The starting design was a 120-residue nanobody with no reliably modelled position on its target, phosphoribosyl-ATP pyrophosphatase. All structures, and all gains and losses in binding, were computed rather than measured. Numbering runs sequentially along each chain, not by an antibody scheme.

Target: MSVLEELGATISERRNASPDSSWTARLLASGPEKCAEKFGEEAVEAIIEAVKGDKARLTAEAADVLYHLLVMLASRDVTLEAVLAELERRQSQSGISEKASRATEHPDQEN

Starting design: QVQLQESGGGLVQPGGSLRLSCAASGLRSKNYDISWYRQAPGKERELVATTYVDTGVTQYADSVKGRFTISRDNAKNTVSLQMNSLKPEDTAVYYCNLKLFRFGDSPDYWGQGTQVTVSS

In silico complex, binder last:
């Protein structure tokens, strides 16, 4: 299980934690509008670091972006699994198009 | 490291006003609650006012409601406590507290305090 998948599970677990001690719980209790606002704030900070070219700062801000993205998704009951399935669907569609192109060029040959 | 520095304390007559300030250094994040606490001699430290990062809502101890106002400047990482209509019972050391929210834990940081004395 990837670190990102583990983070998604931790966010789900933290939903019922105390808002006084868990940022995840505080955000989810505040509702999806607040979760979206905080995601937007972190995204802007990452953009600034990307433009500045500070690799260490950009890495840190990107981690904050990924975390807040997952929290925003959780605020509307969207799982990381659903997002990954959508990405996989797009890759499979591209692969299907590639196979069709190969078959058209040489349908009777095995490669 | 995160460090907090309070200022603005002093001696004032009953009915007077003071403005306390808390400056934070070493912060990389805006995701924190900030609060003022006070401790009178021989008493436990008590919460006076707080401002919450997620809502911007402010809360006050009943004993200071209507007289004290907390305000926050995220650009400068400072918070202020405007104290009006001061009473002798407001005499205490006032401490700034910052609870930093991040994934994993939510550590507290404390300033060293500033003395407020309300006396004739």
């Amino acid at each position: 299980m990837s670190v990102l998948e583990e983070l998604g599970a931790t966010i789900s677990e933290r939903r019922n934690a105390s808002p006084d001690s868990s940022w995840t719980a505080r955000l989810l209790a505040s509702g999806p509008e607040k979760c979206a606002e905080k995601f937007g704030e972190e995204a802007v900070e990452a953009i600034i670091e990307a433009v500045k070219g500070d690799k260490a700062r950009l890495t840190a801000e990107a981690a904050d972006v990924l975390y807040h993205l997952l929290v925003m998704l959780a605020s509307r009951d969207v799982t990381l699994e659903a997002v990954l399935a959508e990405l996989e669907r797009r890759q499979s569609q591209s692969g299907i198009s590639e196979k069709a192109s190969r078959a058209t060029e040489h349908p009777d040959q095995e490669n | 490291q995160v460090q907090l520095q309070e200022s603005g304390g002093g001696l004032v007559q009953p009915g007077g006003s003071l403005r306390l300030s808390c400056a934070a250094s070493g912060l990389r994040s805006k995701n924190y609650d900030i609060s003022w606490y006070r401790q009178a001699p021989g008493k436990e430290r008590e919460l006076v006012a707080t401002t919450y990062v997620d809502t911007g809502v402010t809360q006050y101890a009943d004993s200071v409601k209507g007289r004290f106002t907390i305000s926050r400047d995220n650009a400068k990482n400072t918070v202020s406590l405007q104290m009006n209509s001061l009473k002798p019972e407001d005499t205490a050391v006032y401490y700034c507290n910052l609870k930093l929210f991040r994934f994993g834990d939510s550590p507290d940081y404390w300033g060293q305090g500033t003395q407020v004395t309300v006396s004739s």

The first step changed the binder's aspartate 54 to tryptophan in CDR2, and predicted affinity fell. Neither version settled on the target, so contacts offered no explanation.

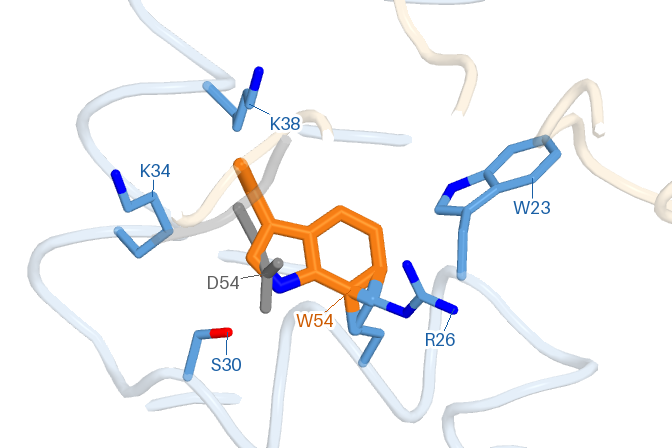
Aspartate 54 to tryptophan near target Trp23 and Lys34, with old side chains gray, new ones orange and target residues blue. Each close-up shows one of several predicted models, with close polar atoms joined by dashes; the text goes by what most predictions agree on, which may be fewer bonds.

Carrying arginine 28 to tyrosine, asparagine 31 to serine and aspartate 33 to glutamate in CDR1, the binder was expected to attach less firmly. Its position remained uncertain, and the starting design was kept.

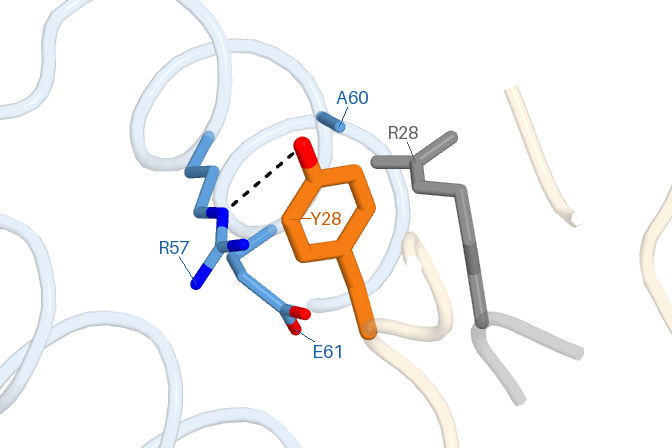
Arginine 28 to tyrosine, with target Arg57, Ala60 and Glu61.

Modelling indicated that aspartate 54 to threonine strengthened the interface. A defined pose emerged, in which Thr54 rested against target Trp23, hydrogen-bonded to Ser30 and made a backbone hydrogen bond with Lys34. A small, uncharged side chain apparently suited this site better than aspartate or bulky tryptophan. This became the working design.

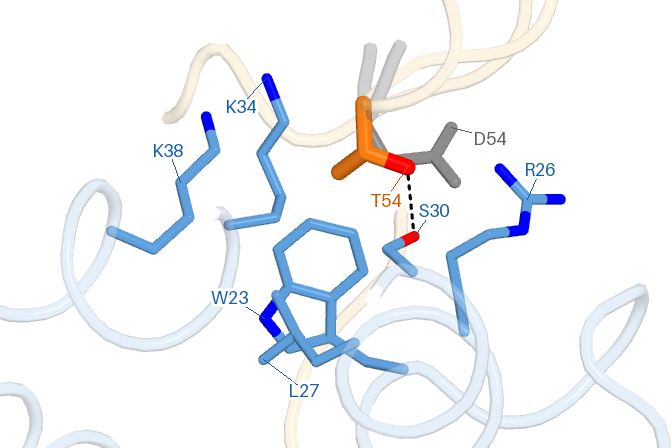
Aspartate 54 to threonine, with target Trp23, Ser30 and Lys34.

When arginine 28 to lysine, valine 53 to phenylalanine and serine 106 to histidine were introduced, predicted binding declined sharply. Arg28 had lain near the like-charged target Arg57, Val53 had contacted target Trp23 and Arg26, and Ser106 in CDR3 had hydrogen-bonded to the backbone of target Ser21. The variant had no dependable pose, perhaps because the two rings crowded the interface.

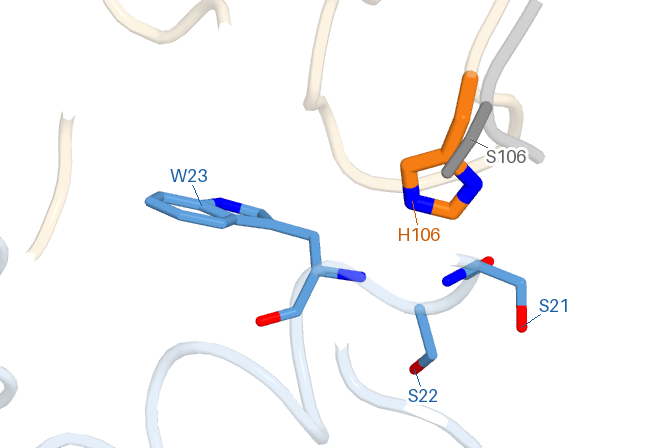
Serine 106 to histidine, with target Ser21, Ser22 and Trp23.

With asparagine 31 to glutamine, threonine 55 to tyrosine and serine 106 to alanine, the design became a much weaker predicted binder and could no longer be placed. Asn31 had leaned on target Trp23 and hydrogen-bonded to Lys38, Thr55 had grazed target Ser30, and Ser106 had bonded to target Ser21. No single replacement could be blamed.

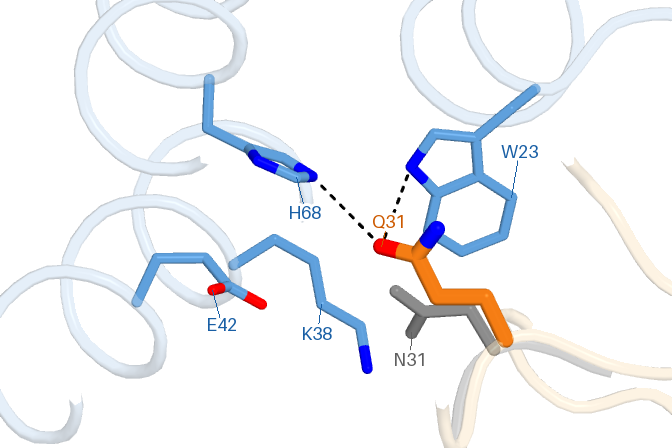
Asparagine 31 to glutamine, with target Trp23 and Lys38.

Predicted affinity for the asparagine 31 to histidine variant dropped steeply. This replacement alone unsettled the pose, suggesting that a ring could not reproduce the small amide's fit against target Trp23 and Lys38.

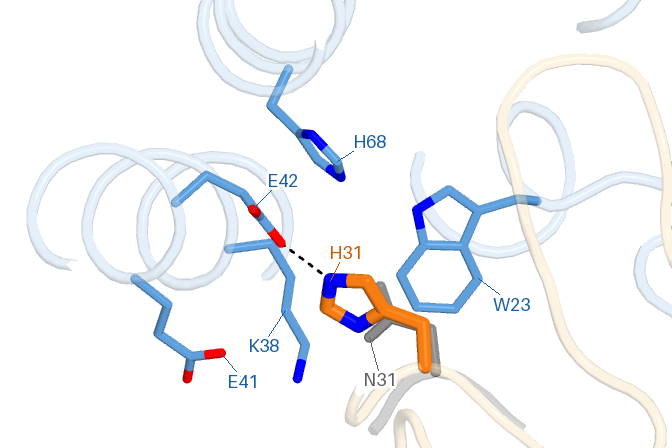
Asparagine 31 to histidine, with target Trp23, Lys38 and Glu42.

Carrying phenylalanine 103 to tryptophan, glycine 104 to isoleucine and aspartate 105 to serine in CDR3, the binder was expected to attach far more firmly. Phe103 had lain against target Leu7, Thr10 and Tyr67. In a shifted pose, Trp103 met Leu7, Ala63, Asp64 and Tyr67 and formed backbone hydrogen bonds with Thr24. Gly104 had only brushed target Arg14 and Asp105 had lacked a steady partner, whereas their successors both lightly touched target Ser21 and Ser22.

Elsewhere, Arg102 paired its backbone with that of target Trp23, Thr54 reached target Arg26, and Arg28 left target Arg57. Asn31 and Val53 lost their hydrogen bonds, and Asp33 approached the like-charged target Asp20. The larger indole plausibly filled its site among the helices better, although its contribution was not isolated. All three replacements entered the working design.

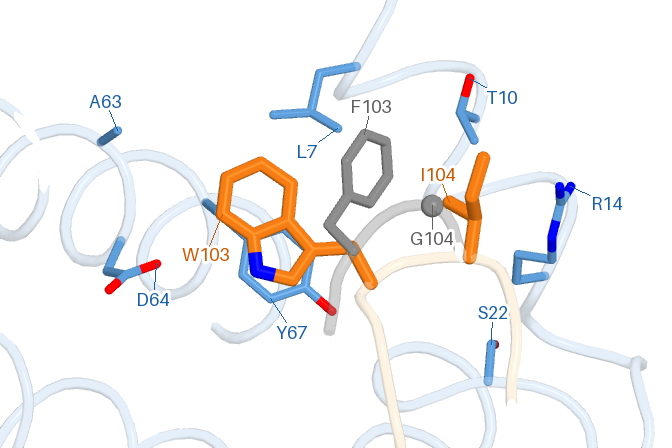
Phenylalanine 103 to tryptophan and glycine 104 to isoleucine, with target Leu7, Arg14, Asp64 and Tyr67.

In the model, lysine 99 to tyrosine, phenylalanine 101 to tryptophan and serine 106 to threonine greatly weakened the interface. Tyr99 lost the lysine's contact with target Asp20, and with it a charge suited to that acidic residue. Trp101 kept the same target neighbours, Asp20, Ser22, Trp23 and Arg26. Thr106 retained only one of serine's hydrogen bonds to the loop at target Asp20 and Ser21, so the added bulk may have disturbed the fit there.

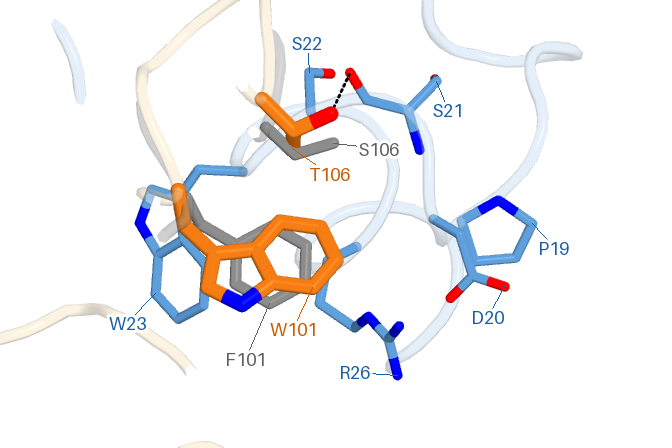
Phenylalanine 101 to tryptophan and serine 106 to threonine, with target Asp20, Ser21, Trp23 and Arg26.

When asparagine 31 to leucine, tyrosine 52 to glycine and arginine 102 to serine were introduced, computed binding fell markedly. Leu31 still met target Trp23, and Ser102 preserved the backbone pairing with it. Gly52 gave up a glancing contact with target Arg26, while Thr54 lost Arg26 and its bond to target Lys34. Removing the tyrosine may have loosened CDR2.

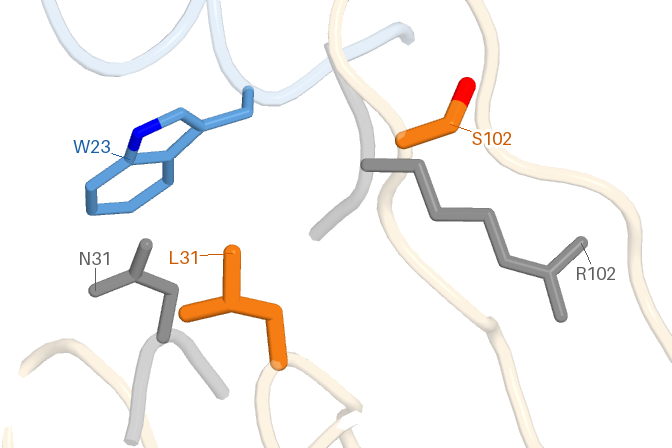
Arginine 102 to serine and asparagine 31 to leucine, with target Trp23.

Swapping threonine 54 to lysine, arginine 102 to histidine and isoleucine 104 to glutamine gave a far weaker predicted binder with no settled pose. Thr54 had nestled among target Trp23, Arg26 and Lys34, where another positive charge would probably be repelled. The backbone bond of Arg102 and the light contacts of Ile104 were also at stake, leaving the cause unresolved.

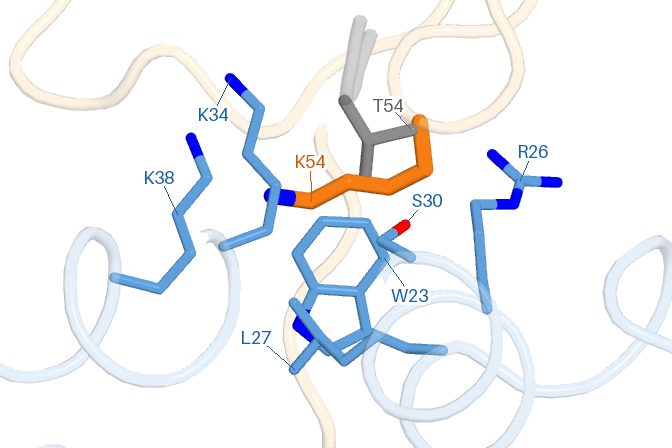
Threonine 54 to lysine, with target Trp23, Arg26 and Lys34.

Predicted affinity for the variant combining tyrosine 52 to arginine, phenylalanine 101 to leucine and tryptophan 103 to histidine went down sharply, and its position became uncertain. Phe101 had covered target Trp23 and its neighbours. Histidine may have been too small and polar to replace Trp103 against target Leu7 and Tyr67, and Arg52 put a positive charge where tyrosine had skimmed target Arg26.

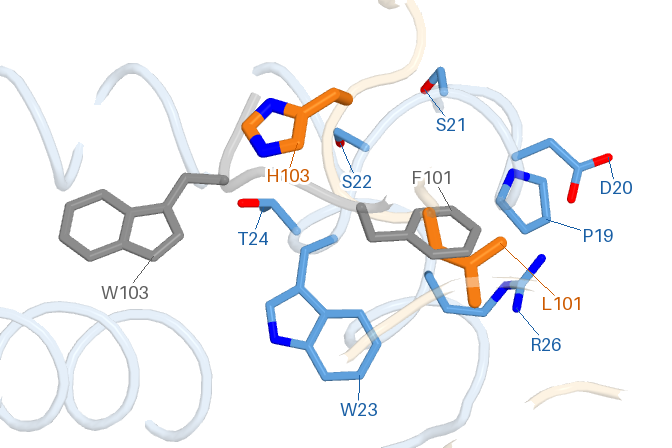
Tryptophan 103 to histidine and phenylalanine 101 to leucine, laid onto the earlier pose, with target Trp23, Thr24 and Arg26.

Carrying aspartate 33 to serine, the binder was predicted to hold less firmly. Asp33 had formed a salt bridge with target Arg26, whereas serine found no steady partner, and Thr54 lost its contacts with target Trp23, Arg26 and Lys34. The bridge seemed to outweigh any repulsion from nearby target Asp20.

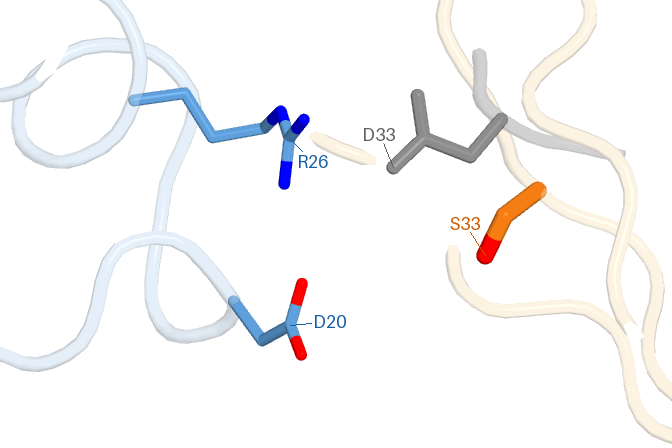
Aspartate 33 to serine, with target Asp20 and Arg26.

The model showed asparagine 31 to phenylalanine, threonine 54 to tyrosine and serine 106 to asparagine weakening the interface severely, leaving no reliable pose. Asn31 and Thr54 had both adjoined target Trp23, and Ser106 had bonded to the loop just before it. Each replacement added bulk where room was probably limited.

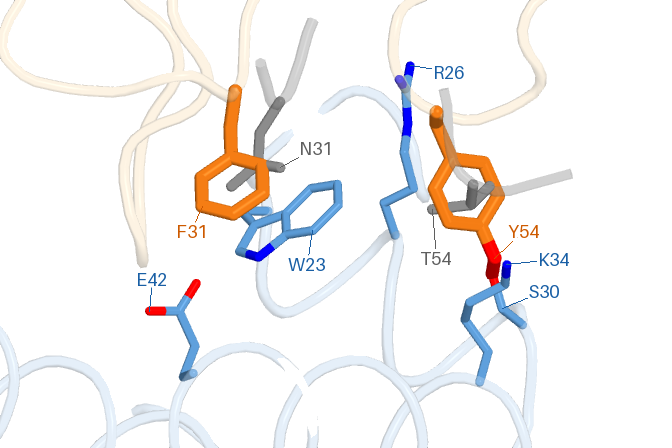
Threonine 54 to tyrosine and asparagine 31 to phenylalanine, with target Trp23, Arg26 and Lys34.

When phenylalanine 101 to tyrosine was introduced, predicted binding declined steeply. The ring kept its contacts with target Asp20, Ser22, Trp23 and Arg26 and even gained a hydrogen bond to Arg26, so the contacts did not explain the loss. Partly burying the hydroxyl may have cost more than the bond returned.

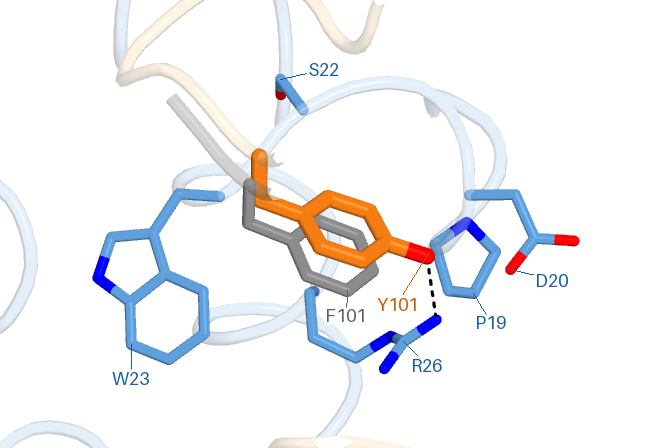
Phenylalanine 101 to tyrosine, with target Asp20, Ser22, Trp23 and Arg26.

With phenylalanine 101 to leucine, arginine 102 to leucine and serine 106 to alanine, the design became a stronger predicted binder. Leu101 let go of target Asp20 but kept Ser22, Trp23 and Arg26. Leu102 and Ala106 preserved the backbone pairings with target Trp23 and Ser21, respectively, despite the loss of serine's hydroxyl bonds, and Ile104 gained a backbone hydrogen bond with target Arg14. Nonpolar side chains may have been easier to bury here. Leu101 and Ala106 had each appeared in a weaker variant, so credit belonged to the combination, which became the working design.

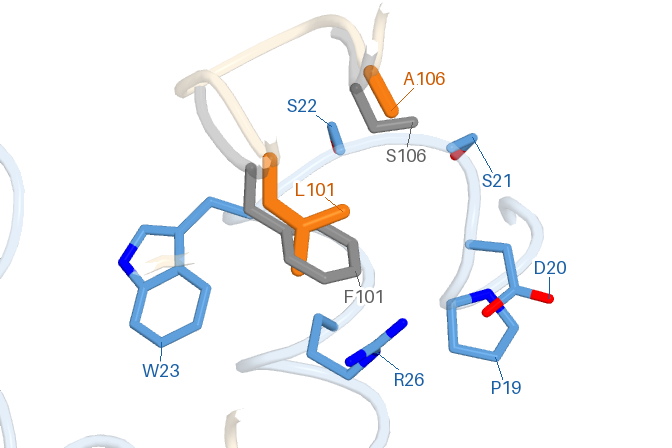
Phenylalanine 101 to leucine and serine 106 to alanine, with target Ser21, Ser22, Trp23 and Arg26.

Predicted affinity for the variant with asparagine 31 to glutamine, aspartate 33 to serine and leucine 101 to glycine dropped greatly, and no clear pose remained. All three original residues had engaged target Trp23 or Arg26. Losing both the salt bridge and the leucine's packing probably left that patch poorly held.

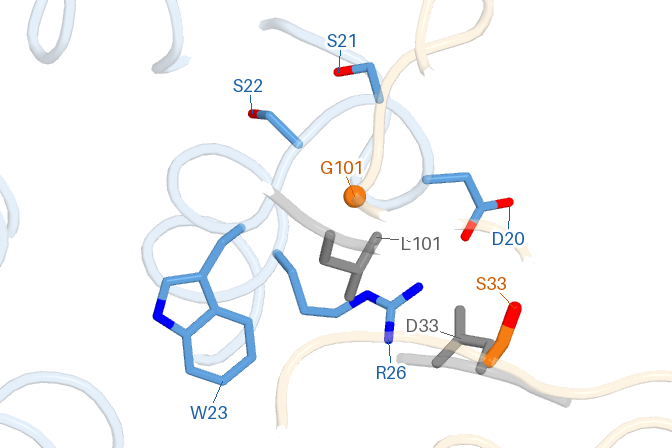
Leucine 101 to glycine and aspartate 33 to serine, laid onto the earlier pose, with target Asp20, Trp23 and Arg26.

The best design overall carried Thr54, Leu101, Leu102, Trp103, Ile104, Ser105 and Ala106. It had a confidently modelled interface and was predicted to bind far better than the start.

Final design: QVQLQESGGGLVQPGGSLRLSCAASGLRSKNYDISWYRQAPGKERELVATTYVTTGVTQYADSVKGRFTISRDNAKNTVSLQMNSLKPEDTAVYYCNLKLLLWISAPDYWGQGTQVTVSS

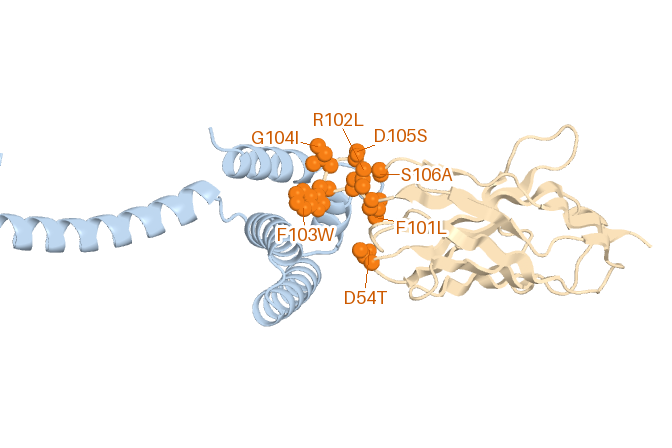
The whole final complex, with the target pale blue, the binder pale orange and side chains that differ from the start as orange spheres.

The predictions favored a binder that surrounded target Trp23 with modest side chains: Asn31, an uncharged Thr54 and a nonpolar Leu101. They also favored complementary charges, with Asp33 at target Arg26 and, less certainly, Lys99 at target Asp20. In CDR3, the preferred arrangement set a large aromatic residue at 103 against target Leu7, Asp64 and Tyr67, Ile104 against target Thr10, and a small residue at 106, supported by backbone hydrogen bonds with target Arg14, Ser21, Trp23 and Thr24. Single replacements argued against histidine at 31, tryptophan at 54, tyrosine at 101 and giving up the acid at 33. Combined replacements more tentatively discouraged positive charge at 52 or 54, a smaller ring at 103 and added bulk at 106.